# Reading a Minibinder Interface on RadC, One Replacement at a Time

The surface in question belongs to the DNA repair protein RadC from Pseudomonadota, and the sequence shown may be a single domain of it. The binder covers a patch built mainly from helices, with a few loop residues at its edge. The patch has two characters: a greasy groove lined with leucine, isoleucine, valine, methionine and alanine, and a border rich in charge, especially arginine. A good partner has to satisfy both.

Target sequence: MGISITVADGVAPEAMSCAEEDRVIERAMQILDRRLFTREGSLLNPLQVGSYLKMKLAAVDHEVFAVVFLDNKHQILKFEVLFHGCINDVRVHPRQIIKRALAHNASALIVAHNHPSGCALPSEDDRRLTRHLKNALELMEMRLLDHIIVAAGSPLSMAERGML

Starting binder sequence: SPNAEDARTMELFVEWIHRKQGISKENLIIFVDILINAARKQGNKELEKAFEELKEKVKRWPPLQ

A model of the two together, with the target as the first chain:
Amino acid sequence: MGISITVADGVAPEAMSCAEEDRVIERAMQILDRRLFTREGSLLNPLQVGSYLKMKLAAVDHEVFAVVFLDNKHQILKFEVLFHGCINDVRVHPRQIIKRALAHNASALIVAHNHPSGCALPSEDDRRLTRHLKNALELMEMRLLDHIIVAAGSPLSMAERGML
Amino acid sequence: SPNAEDARTMELFVEWIHRKQGISKENLIIFVDILINAARKQGNKELEKAFEELKEKVKRWPPLQ
Repeated sequence: MGISITVADGVAPEAMSCAEEDRVIERAMQILDRRLFTREGSLLNPLQVGSYLKMKLAAVDHEVFAVVFLDNKHQILKFEVLFHGCINDVRVHPRQIIKRALAHNASALIVAHNHPSGCALPSEDDRRLTRHLKNALELMEMRLLDHIIVAAGSPLSMAERGML
Repeated sequence: SPNAEDARTMELFVEWIHRKQGISKENLIIFVDILINAARKQGNKELEKAFEELKEKVKRWPPLQ
């Protein structure tokens, strides 16, 4: 373990502490994606899925919609943030989700979005989107396993609530 | 070593989440357990041990205000 002061050329003093945080976050995401949650790092129970997604989205300060693409054994193929902005401003497009799922050769998906304002309860728009996405995926012989809402408290699984 | 550097990076990340995002120790312990299991499944004993040590550190952190 090397403890050293890293000098970054051209970094303003105020940006340096934020820049160090950003580098740590970026490296942590790379470690998660490339070393720890490869094909063999499957997330099979709701508690693990919720914790994983909460950590992957922890640094995001705005609403996003993200997808975990899974193979037929439910092992993680890829995590992607696909849409930025709240659901009421930027429509989540099942076509784009399906396009990415096909590109990754996914058999199943878990989707997530965050509520930075702190409430994990799904809106009616969340529920409608979830139903539409589930139906579209089934036509493509893919499964929507869950929709996880990430907030300040415990993440909410729509599947556990019977809303899938 | 690369494993020690990765473990340190994950410790800094977990600490940042706790302090800056207000995530409880209970949620962080669940996350660290996921990291331990991933390292174990890959046969990486050095990283697994480092994450087990991180779990014990998190247990000893003071609670959020």

On the target, the helical stretch from E21 to L36 supplies much of the groove (V24, I25, A28, I31, L32) and also the charged residues R27, R34 and R35. Q48, S51, Y52, K54, M55 and A58 form a second helical wall, and L43 and L44 sit in a loop.

The binder is a 65-residue minibinder with three helices. Helix 1 laid L12, F13 and I17 into the groove, while D6 and K20 paired with target charges. Helix 2 added F31, I34 and A38, and helix 3 touched only the edge.

Everything below, structures and outcomes alike, comes from computation; no experiment has checked any of it. Each step is compared with the template, the best design so far.

## 1. D6W

In helix 1, the acidic D6 was replaced by tryptophan. Predicted affinity decreased sharply, and the template stayed as it was. D6 had formed a salt bridge with the target's R35 and rested against I31 and R35. The model could not place W6 reliably, so its new contacts are unknown. A likely reason for the loss is that tryptophan carries no negative charge to offer an arginine-rich border.

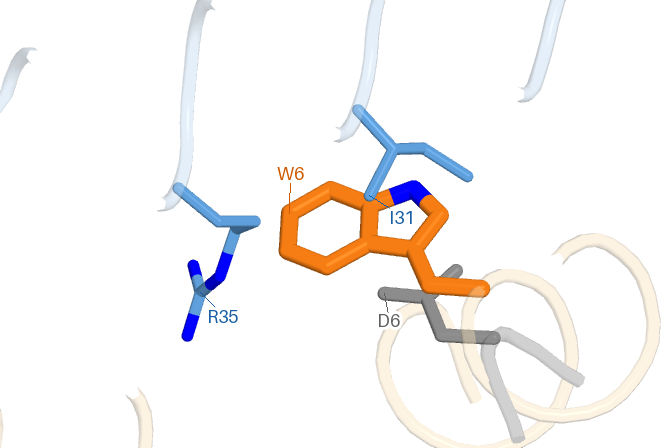
Close-up of D6W, with the old binder side chain in gray, the new one in orange, and the target's I31 and R35 in blue. Dashes in these pictures mark polar contacts in a single prediction; some don't hold up in repeat predictions, and the text doesn't count them.

## 2. F31V

F31, in the middle of helix 2, was replaced by the smaller valine. Predicted affinity was essentially unchanged, and the template was kept. F31 had lain against the target's L32 and M55; V31 kept M55 and met S51 instead of L32. Nearby, D6 gained a salt bridge with R34, while A38 lost its contact with L36. Valine is still greasy, which may be why the smaller side chain was tolerated.

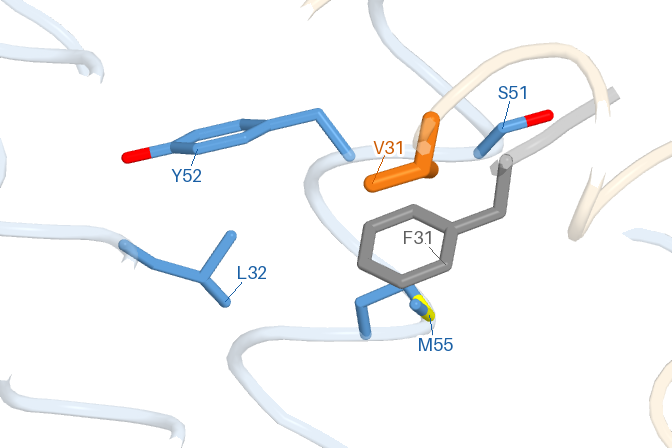
Close-up of F31V on the binder, with the target's L32, S51, Y52 and M55.

## 3. I34V

One helical turn further on, I34 was replaced by valine, which is shorter by one carbon. The step brought no real change in predicted affinity, so the template carried on. Both side chains sat against the target's F37 and Q48. The two are close in size and equally greasy, which probably explains the flat result.

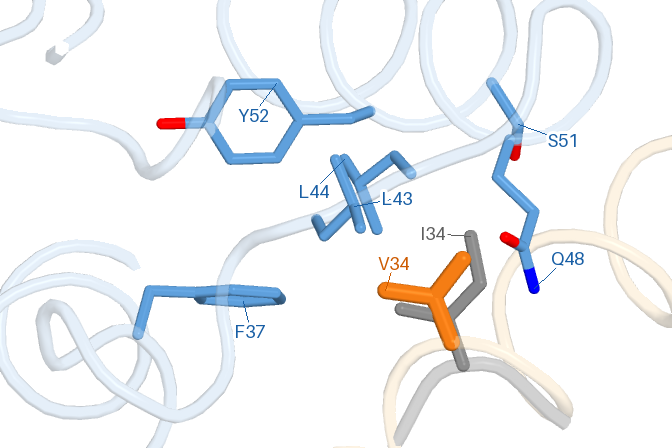
Close-up of I34V on the binder, with the target's F37, L43, L44, Q48, S51 and Y52.

## 4. P2A/L47M

Two residues at the edge were replaced together: P2, at the start of helix 1, by alanine, and L47, in helix 3, by methionine. Predicted affinity held level, and the template did not change. P2 had only grazed the target's R35, and A2 did the same. L47 had brushed L36; M47 brushed both R35 and L36. With contacts this light before and after, a small effect is unsurprising, though the pair cannot be separated.

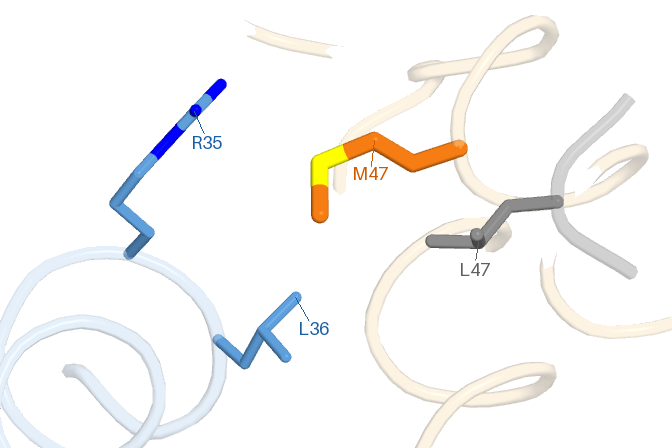
Close-up of L47M on the binder, with the target's R35 and L36.

## 5. K20Q/F31W

K20, near the end of helix 1, became glutamine, and F31 became tryptophan. Together they gave a predicted loss, and the template was retained. K20 had held a salt bridge with the target's E21; Q20 instead made a side-chain hydrogen bond to the backbone of M1. W31 kept the contacts with L32 and M55 and added S51. W16 lost its hydrogen bond to E21. The missing charge pair at E21 may have contributed, but the step does not show which replacement was responsible.

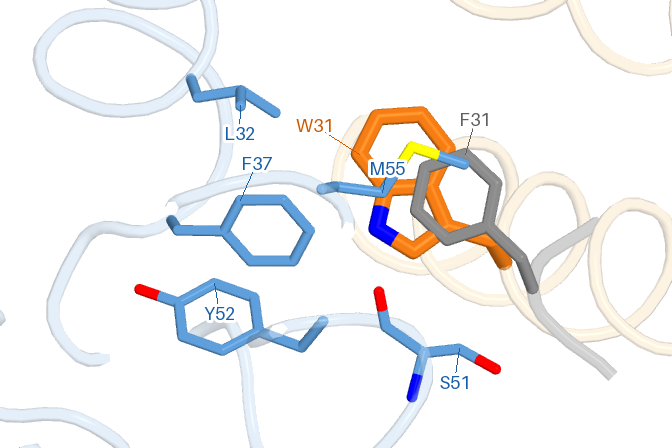
Close-up of F31W on the binder, with the target's L32, F37, S51, Y52 and M55.

## 6. E5M

E5, on helix 1, was replaced by methionine, exchanging a negative charge for a greasy chain. Predicted affinity stayed about where it was, and so did the template. Both side chains only skimmed the target's R27. Opposite charges could in principle have paired here, but E5 made no salt bridge in the model, so there was probably little to lose.

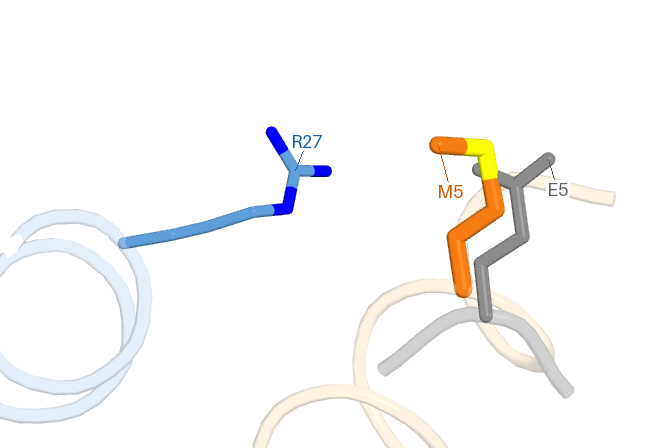
Close-up of E5M on the binder, with the target's R27.

## 7. A4S/F13A

In helix 1, A4 became serine and F13, deep in the groove, became alanine. The pair left predicted affinity about the same, and the template stood. Neither version of residue 4 held a lasting contact with the target. F13 had touched I25, A28, M29 and M55, whereas A13 kept only I25. I17 picked up I25, but M10 lost L32, and W16 lost both its hydrogen bond to E21 and its contact with I25. The contacts do not explain why so much lost contact cost so little.

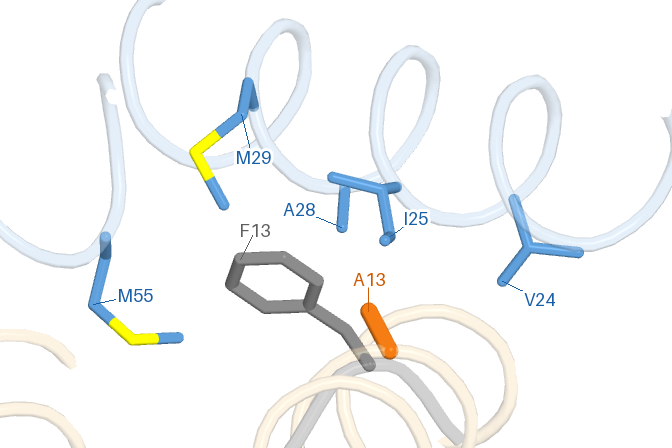
Close-up of F13A on the binder, with the target's V24, I25, A28, M29 and M55.

## 8. L12M/F51R

L12, in helix 1, was replaced by methionine, and F51, in helix 3, by arginine. This was a large predicted loss, and the template was left alone. L12 had rested on the target's V24 and F51 on L36. Neither new side chain could be placed with confidence. Putting a positive charge where a ring had met a leucine, on a border already rich in arginine, may have hurt, but the two replacements came together and the blame cannot be assigned.

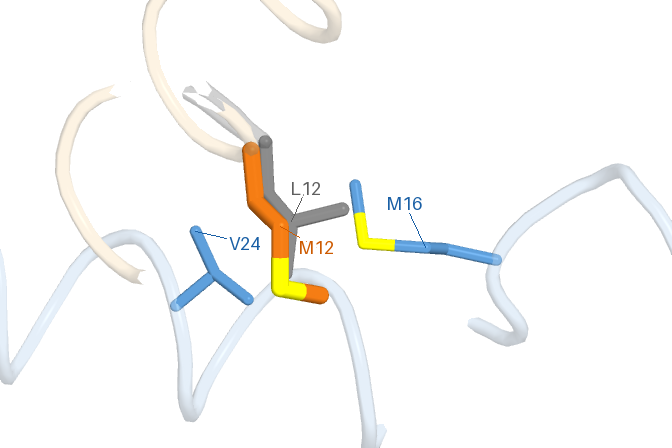
Close-up of L12M on the binder, with the target's M16 and V24.

## 9. I34Q

I34 was replaced again, this time by the polar glutamine. Predicted affinity decreased, and the template remained. On paper the contacts improved: Q34 still lay against the target's F37 and Q48, and its side chain added hydrogen bonds to S51 and to the backbone of Q48. A plausible reason for the loss is that burying a polar group beside greasy neighbors costs more than those bonds return.

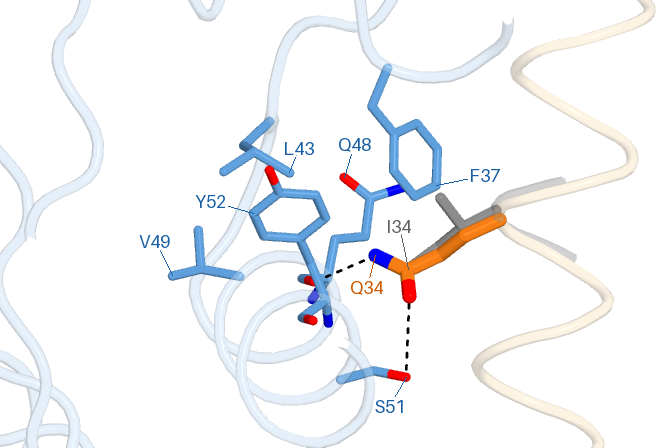
Close-up of I34Q on the binder, with the target's F37, L43, Q48, V49, S51 and Y52.

## 10. F13I

F13 was replaced by isoleucine, which is greasy but has no ring. Predicted affinity fell steeply, and the template was unchanged. F13 had reached the target's I25, A28, M29 and M55; I13 had no reliable modelled position. Lost size is not a sufficient explanation, because the still smaller alanine, paired with A4S, had left the prediction level. The contacts leave this result unexplained.

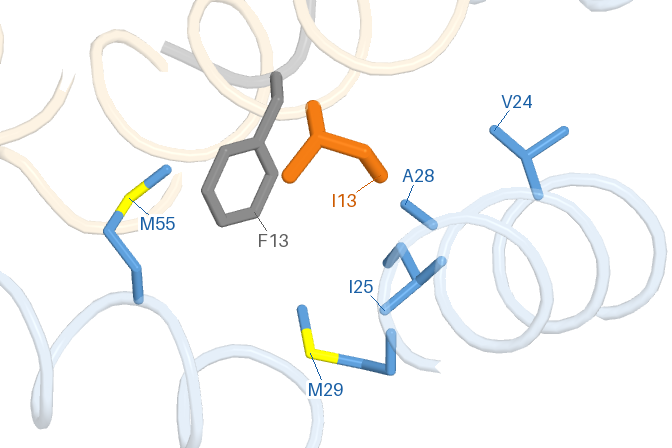
Close-up of F13I on the binder, with the target's V24, I25, A28, M29 and M55.

## 11. N27E/P63D

N27, near the start of helix 2, became glutamate, and P63, in the loop near the end of the chain, became aspartate. Predicted affinity increased, and the double replacement became the new template. N27 had only brushed the target's S51 and M55, while E27 formed a salt bridge with K54. Residue 63 had no lasting contact in either form. The new pairing of opposite charges is a reasonable explanation, though P63D was never tested apart from it.

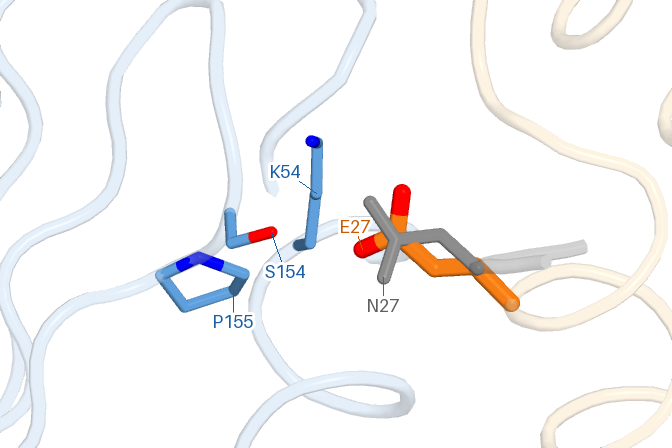
Close-up of N27E on the binder, with the target's K54, S154 and P155.

## 12. K20R

With E27 and D63 now in place, K20 was replaced by arginine. Predicted affinity was much the same, and the template held. Lysine and arginine each formed a salt bridge with the target's E21. Both carry a positive charge, which is probably what matters most at this position.

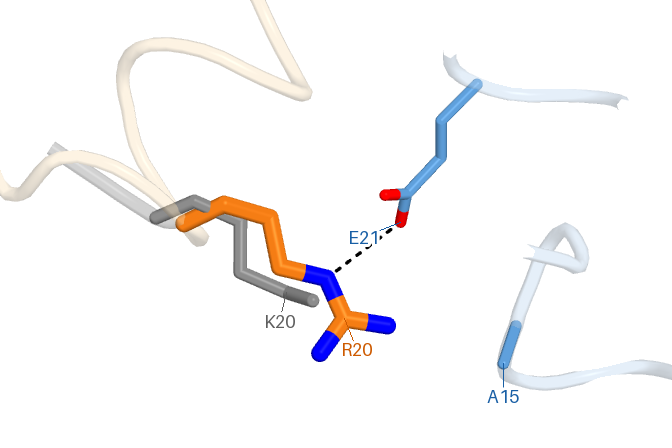
Close-up of K20R on the binder, with the target's A15 and E21.

## 13. I34W

I34 was replaced by tryptophan, far larger and aromatic. The result was a predicted loss, so the template was kept. In this template I34 rested on the target's Q48. W34 kept that contact, added L36, and made a side-chain hydrogen bond to the backbone of S42. More contact did not help; the bulk of tryptophan may simply be too much for a space that suits isoleucine or valine.

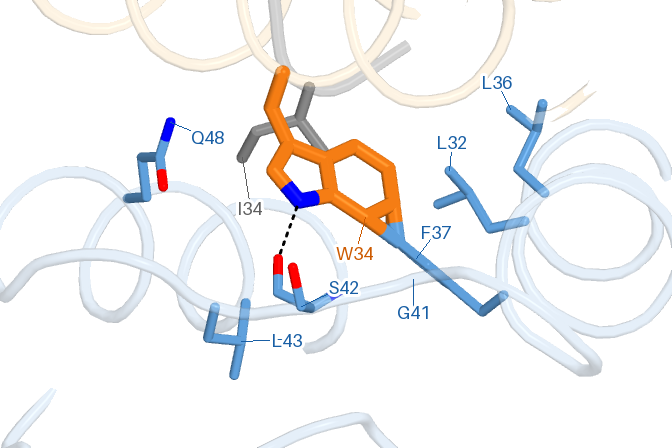
Close-up of I34W on the binder, with the target's L32, L36, F37, G41, S42, L43 and Q48.

## 14. Q21K

Q21, next to K20 on helix 1, was replaced by lysine. This gave a predicted gain, and K21 was carried into the template. The visible change was small: Q21 had just touched the target's A58, and K21 just touched A58 and A59. No new salt bridge or hydrogen bond appeared, so the contacts do not account for the improvement.

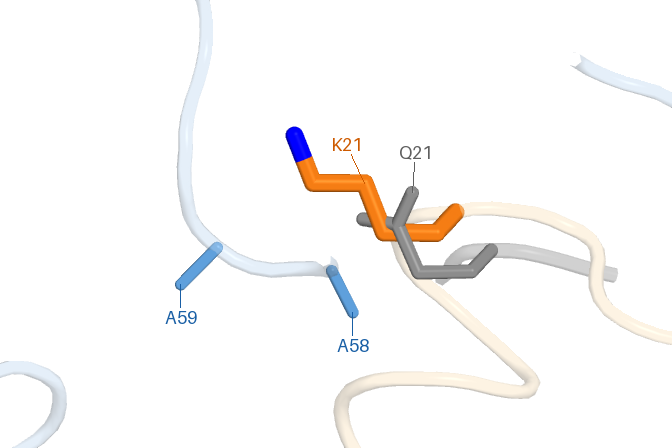
Close-up of Q21K on the binder, with the target's A58 and A59.

## 15. I30K

I30, on helix 2, was replaced by lysine, a greasy side chain giving way to a charged one. Predicted affinity increased again, and K30 joined the template. I30 had lain against the target's L47 and S51, while K30 only brushed S51. Elsewhere, I34 swapped F37 for L36 and L44, and D6 gained a salt bridge with R34, but E27 lost its bridge to K54. The better greasy contacts of I34 may have compensated for what residue 30 gave up.

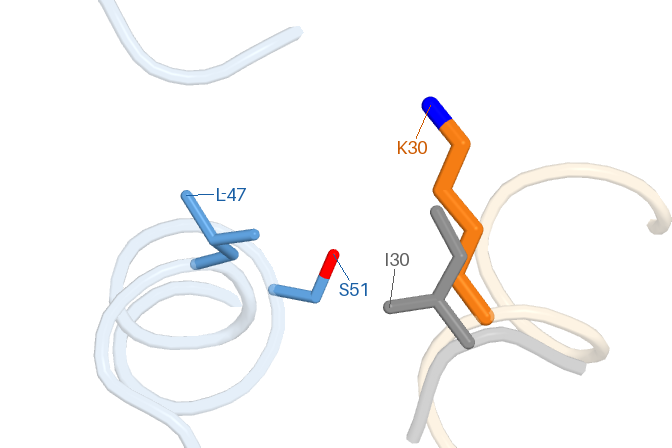
Close-up of I30K on the binder, with the target's L47 and S51.

## 16. L12S

L12 was replaced by serine, small and polar. Predicted affinity dropped heavily, and the template stayed put. S12 still touched the target's V24, as L12 had. The E27 bridge to K54 returned, but F13 lost M55 and I34 lost L36. Serine offers V24 much less greasy surface than leucine does, which is a likely part of the cause.

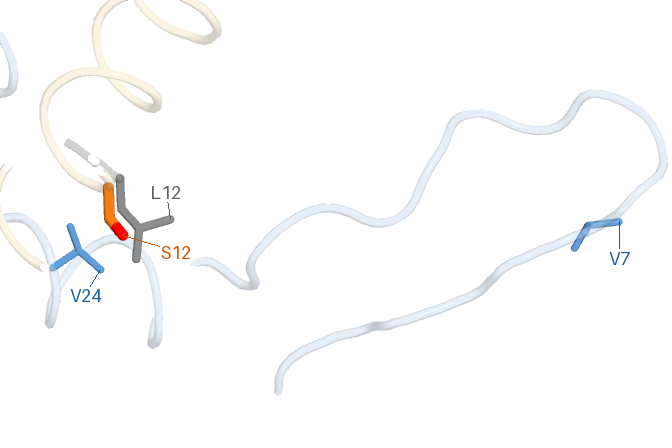
Close-up of L12S on the binder, with the target's V7 and V24.

## 17. D33H

D33, on helix 2 beside I34, was replaced by histidine. The outcome was a predicted loss, and the template was not altered. D33 had only skimmed the target's Q48, and H33 held no lasting contact. The model also lost the salt bridge between K20 and E21, which may account for some of the drop, although nothing in the contacts shows why a change at residue 33 would disturb it.

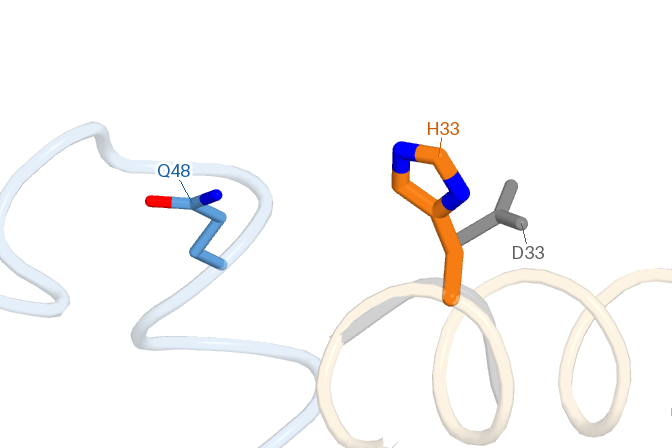
Close-up of D33H on the binder, with the target's Q48.

## 18. A38D

A38, toward the end of helix 2, was replaced by aspartate. Predicted affinity decreased greatly, and the template survived intact. A38 had rested on the target's L43. D38 formed a salt bridge with R35 and touched L36, yet K41 and Q42 both lost L43, and I34 lost L36. The charge gained a partner, but it probably sat poorly in a greasy spot that had suited a small alanine.

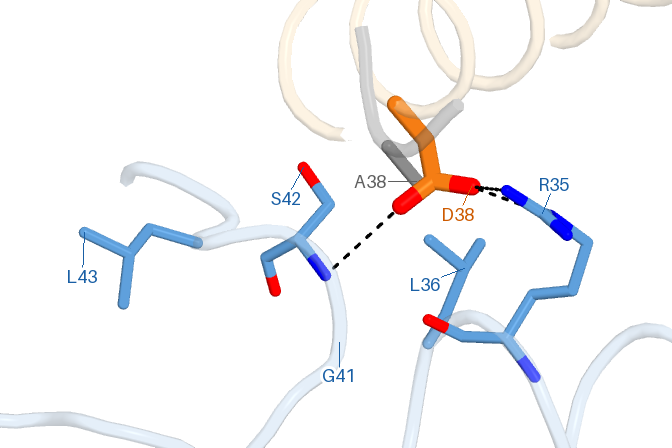
Close-up of A38D on the binder, with the target's R35, L36, G41, S42 and L43.

## 19. F13T/K41L

F13 became threonine, and K41, on helix 2, became leucine. The pair caused a large predicted loss, and the template was kept. T13 held the target's I25 and A28 but lost M29 and M55. K41 had rested on L43 and made a side-chain hydrogen bond to its backbone; L41 had no lasting contact. E5 and D6 gained salt bridges with R27, while K20 lost its own with E21. The loss of polar reach at residue 41 may have mattered, but the two replacements cannot be told apart.

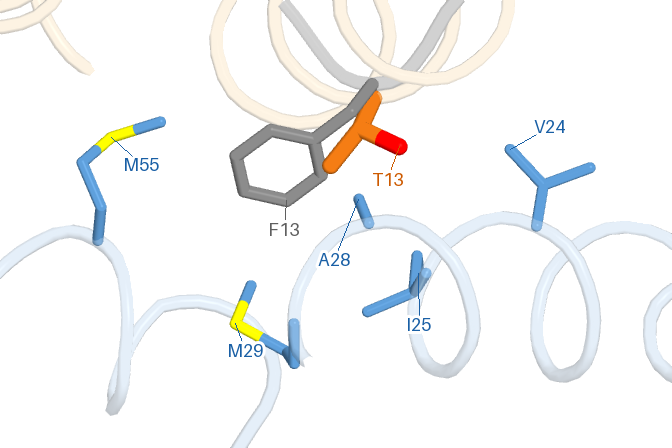
Close-up of F13T on the binder, with the target's V24, I25, A28, M29 and M55.

## The final design

The best design was therefore the template from step 15, carrying N27E, P63D, Q21K and I30K. Its predicted affinity was far higher than that of the starting design.

Final binder sequence: SPNAEDARTMELFVEWIHRKKGISKEELIKFVDILINAARKQGNKELEKAFEELKEKVKRWPDLQ

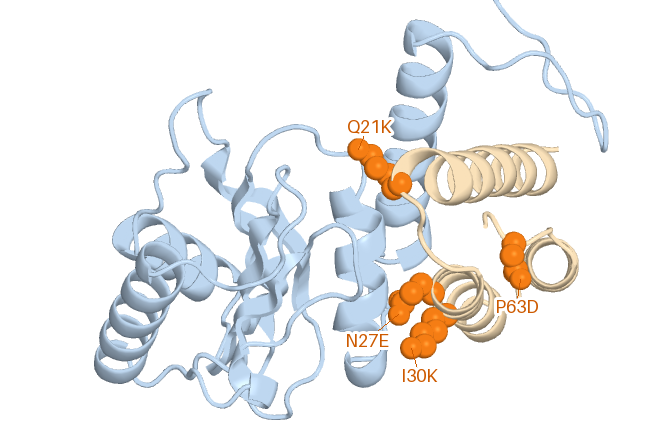
The whole final complex, with the target in pale blue, the binder in pale orange, and the side chains that differ from the start as orange spheres.

## What this target wants from a binder

The predictions favor a greasy core with charges matched around it. On helix 1, residue 12 should stay greasy to meet V24: serine was costly, and methionine failed too, though only alongside F51R. Phenylalanine is the safest choice at residue 13, facing I25, A28, M29 and M55. Isoleucine did badly there, as did threonine alongside K41L, but alanine with A4S did not, so the rule there remains unclear.

On helix 2, residue 34 favors a mid-sized greasy side chain. Isoleucine and valine were equivalent, while glutamine and tryptophan lost ground despite added contacts. Residue 31 accepts phenylalanine or valine; tryptophan was tried only with K20Q. Residue 38, beside L43, favors something small and uncharged.

Around the core, an acid at residue 6 suits R34 and R35, and a positive charge at residue 20 suits E21, with lysine and arginine equally good. Lysine is also favored at residues 21 and 30, where contact is light. Glutamate at residue 27 can pair with K54, but its benefit was never separated from P63D, and the bridge was absent from the final model.

What to avoid, on these predictions, is a polar or charged group pushed into the greasy groove, or a bulky ring where a charge or a mid-sized side chain already fits. A new hydrogen bond or salt bridge is not proof of improvement: I34Q and A38D each gained one or more and still fared worse.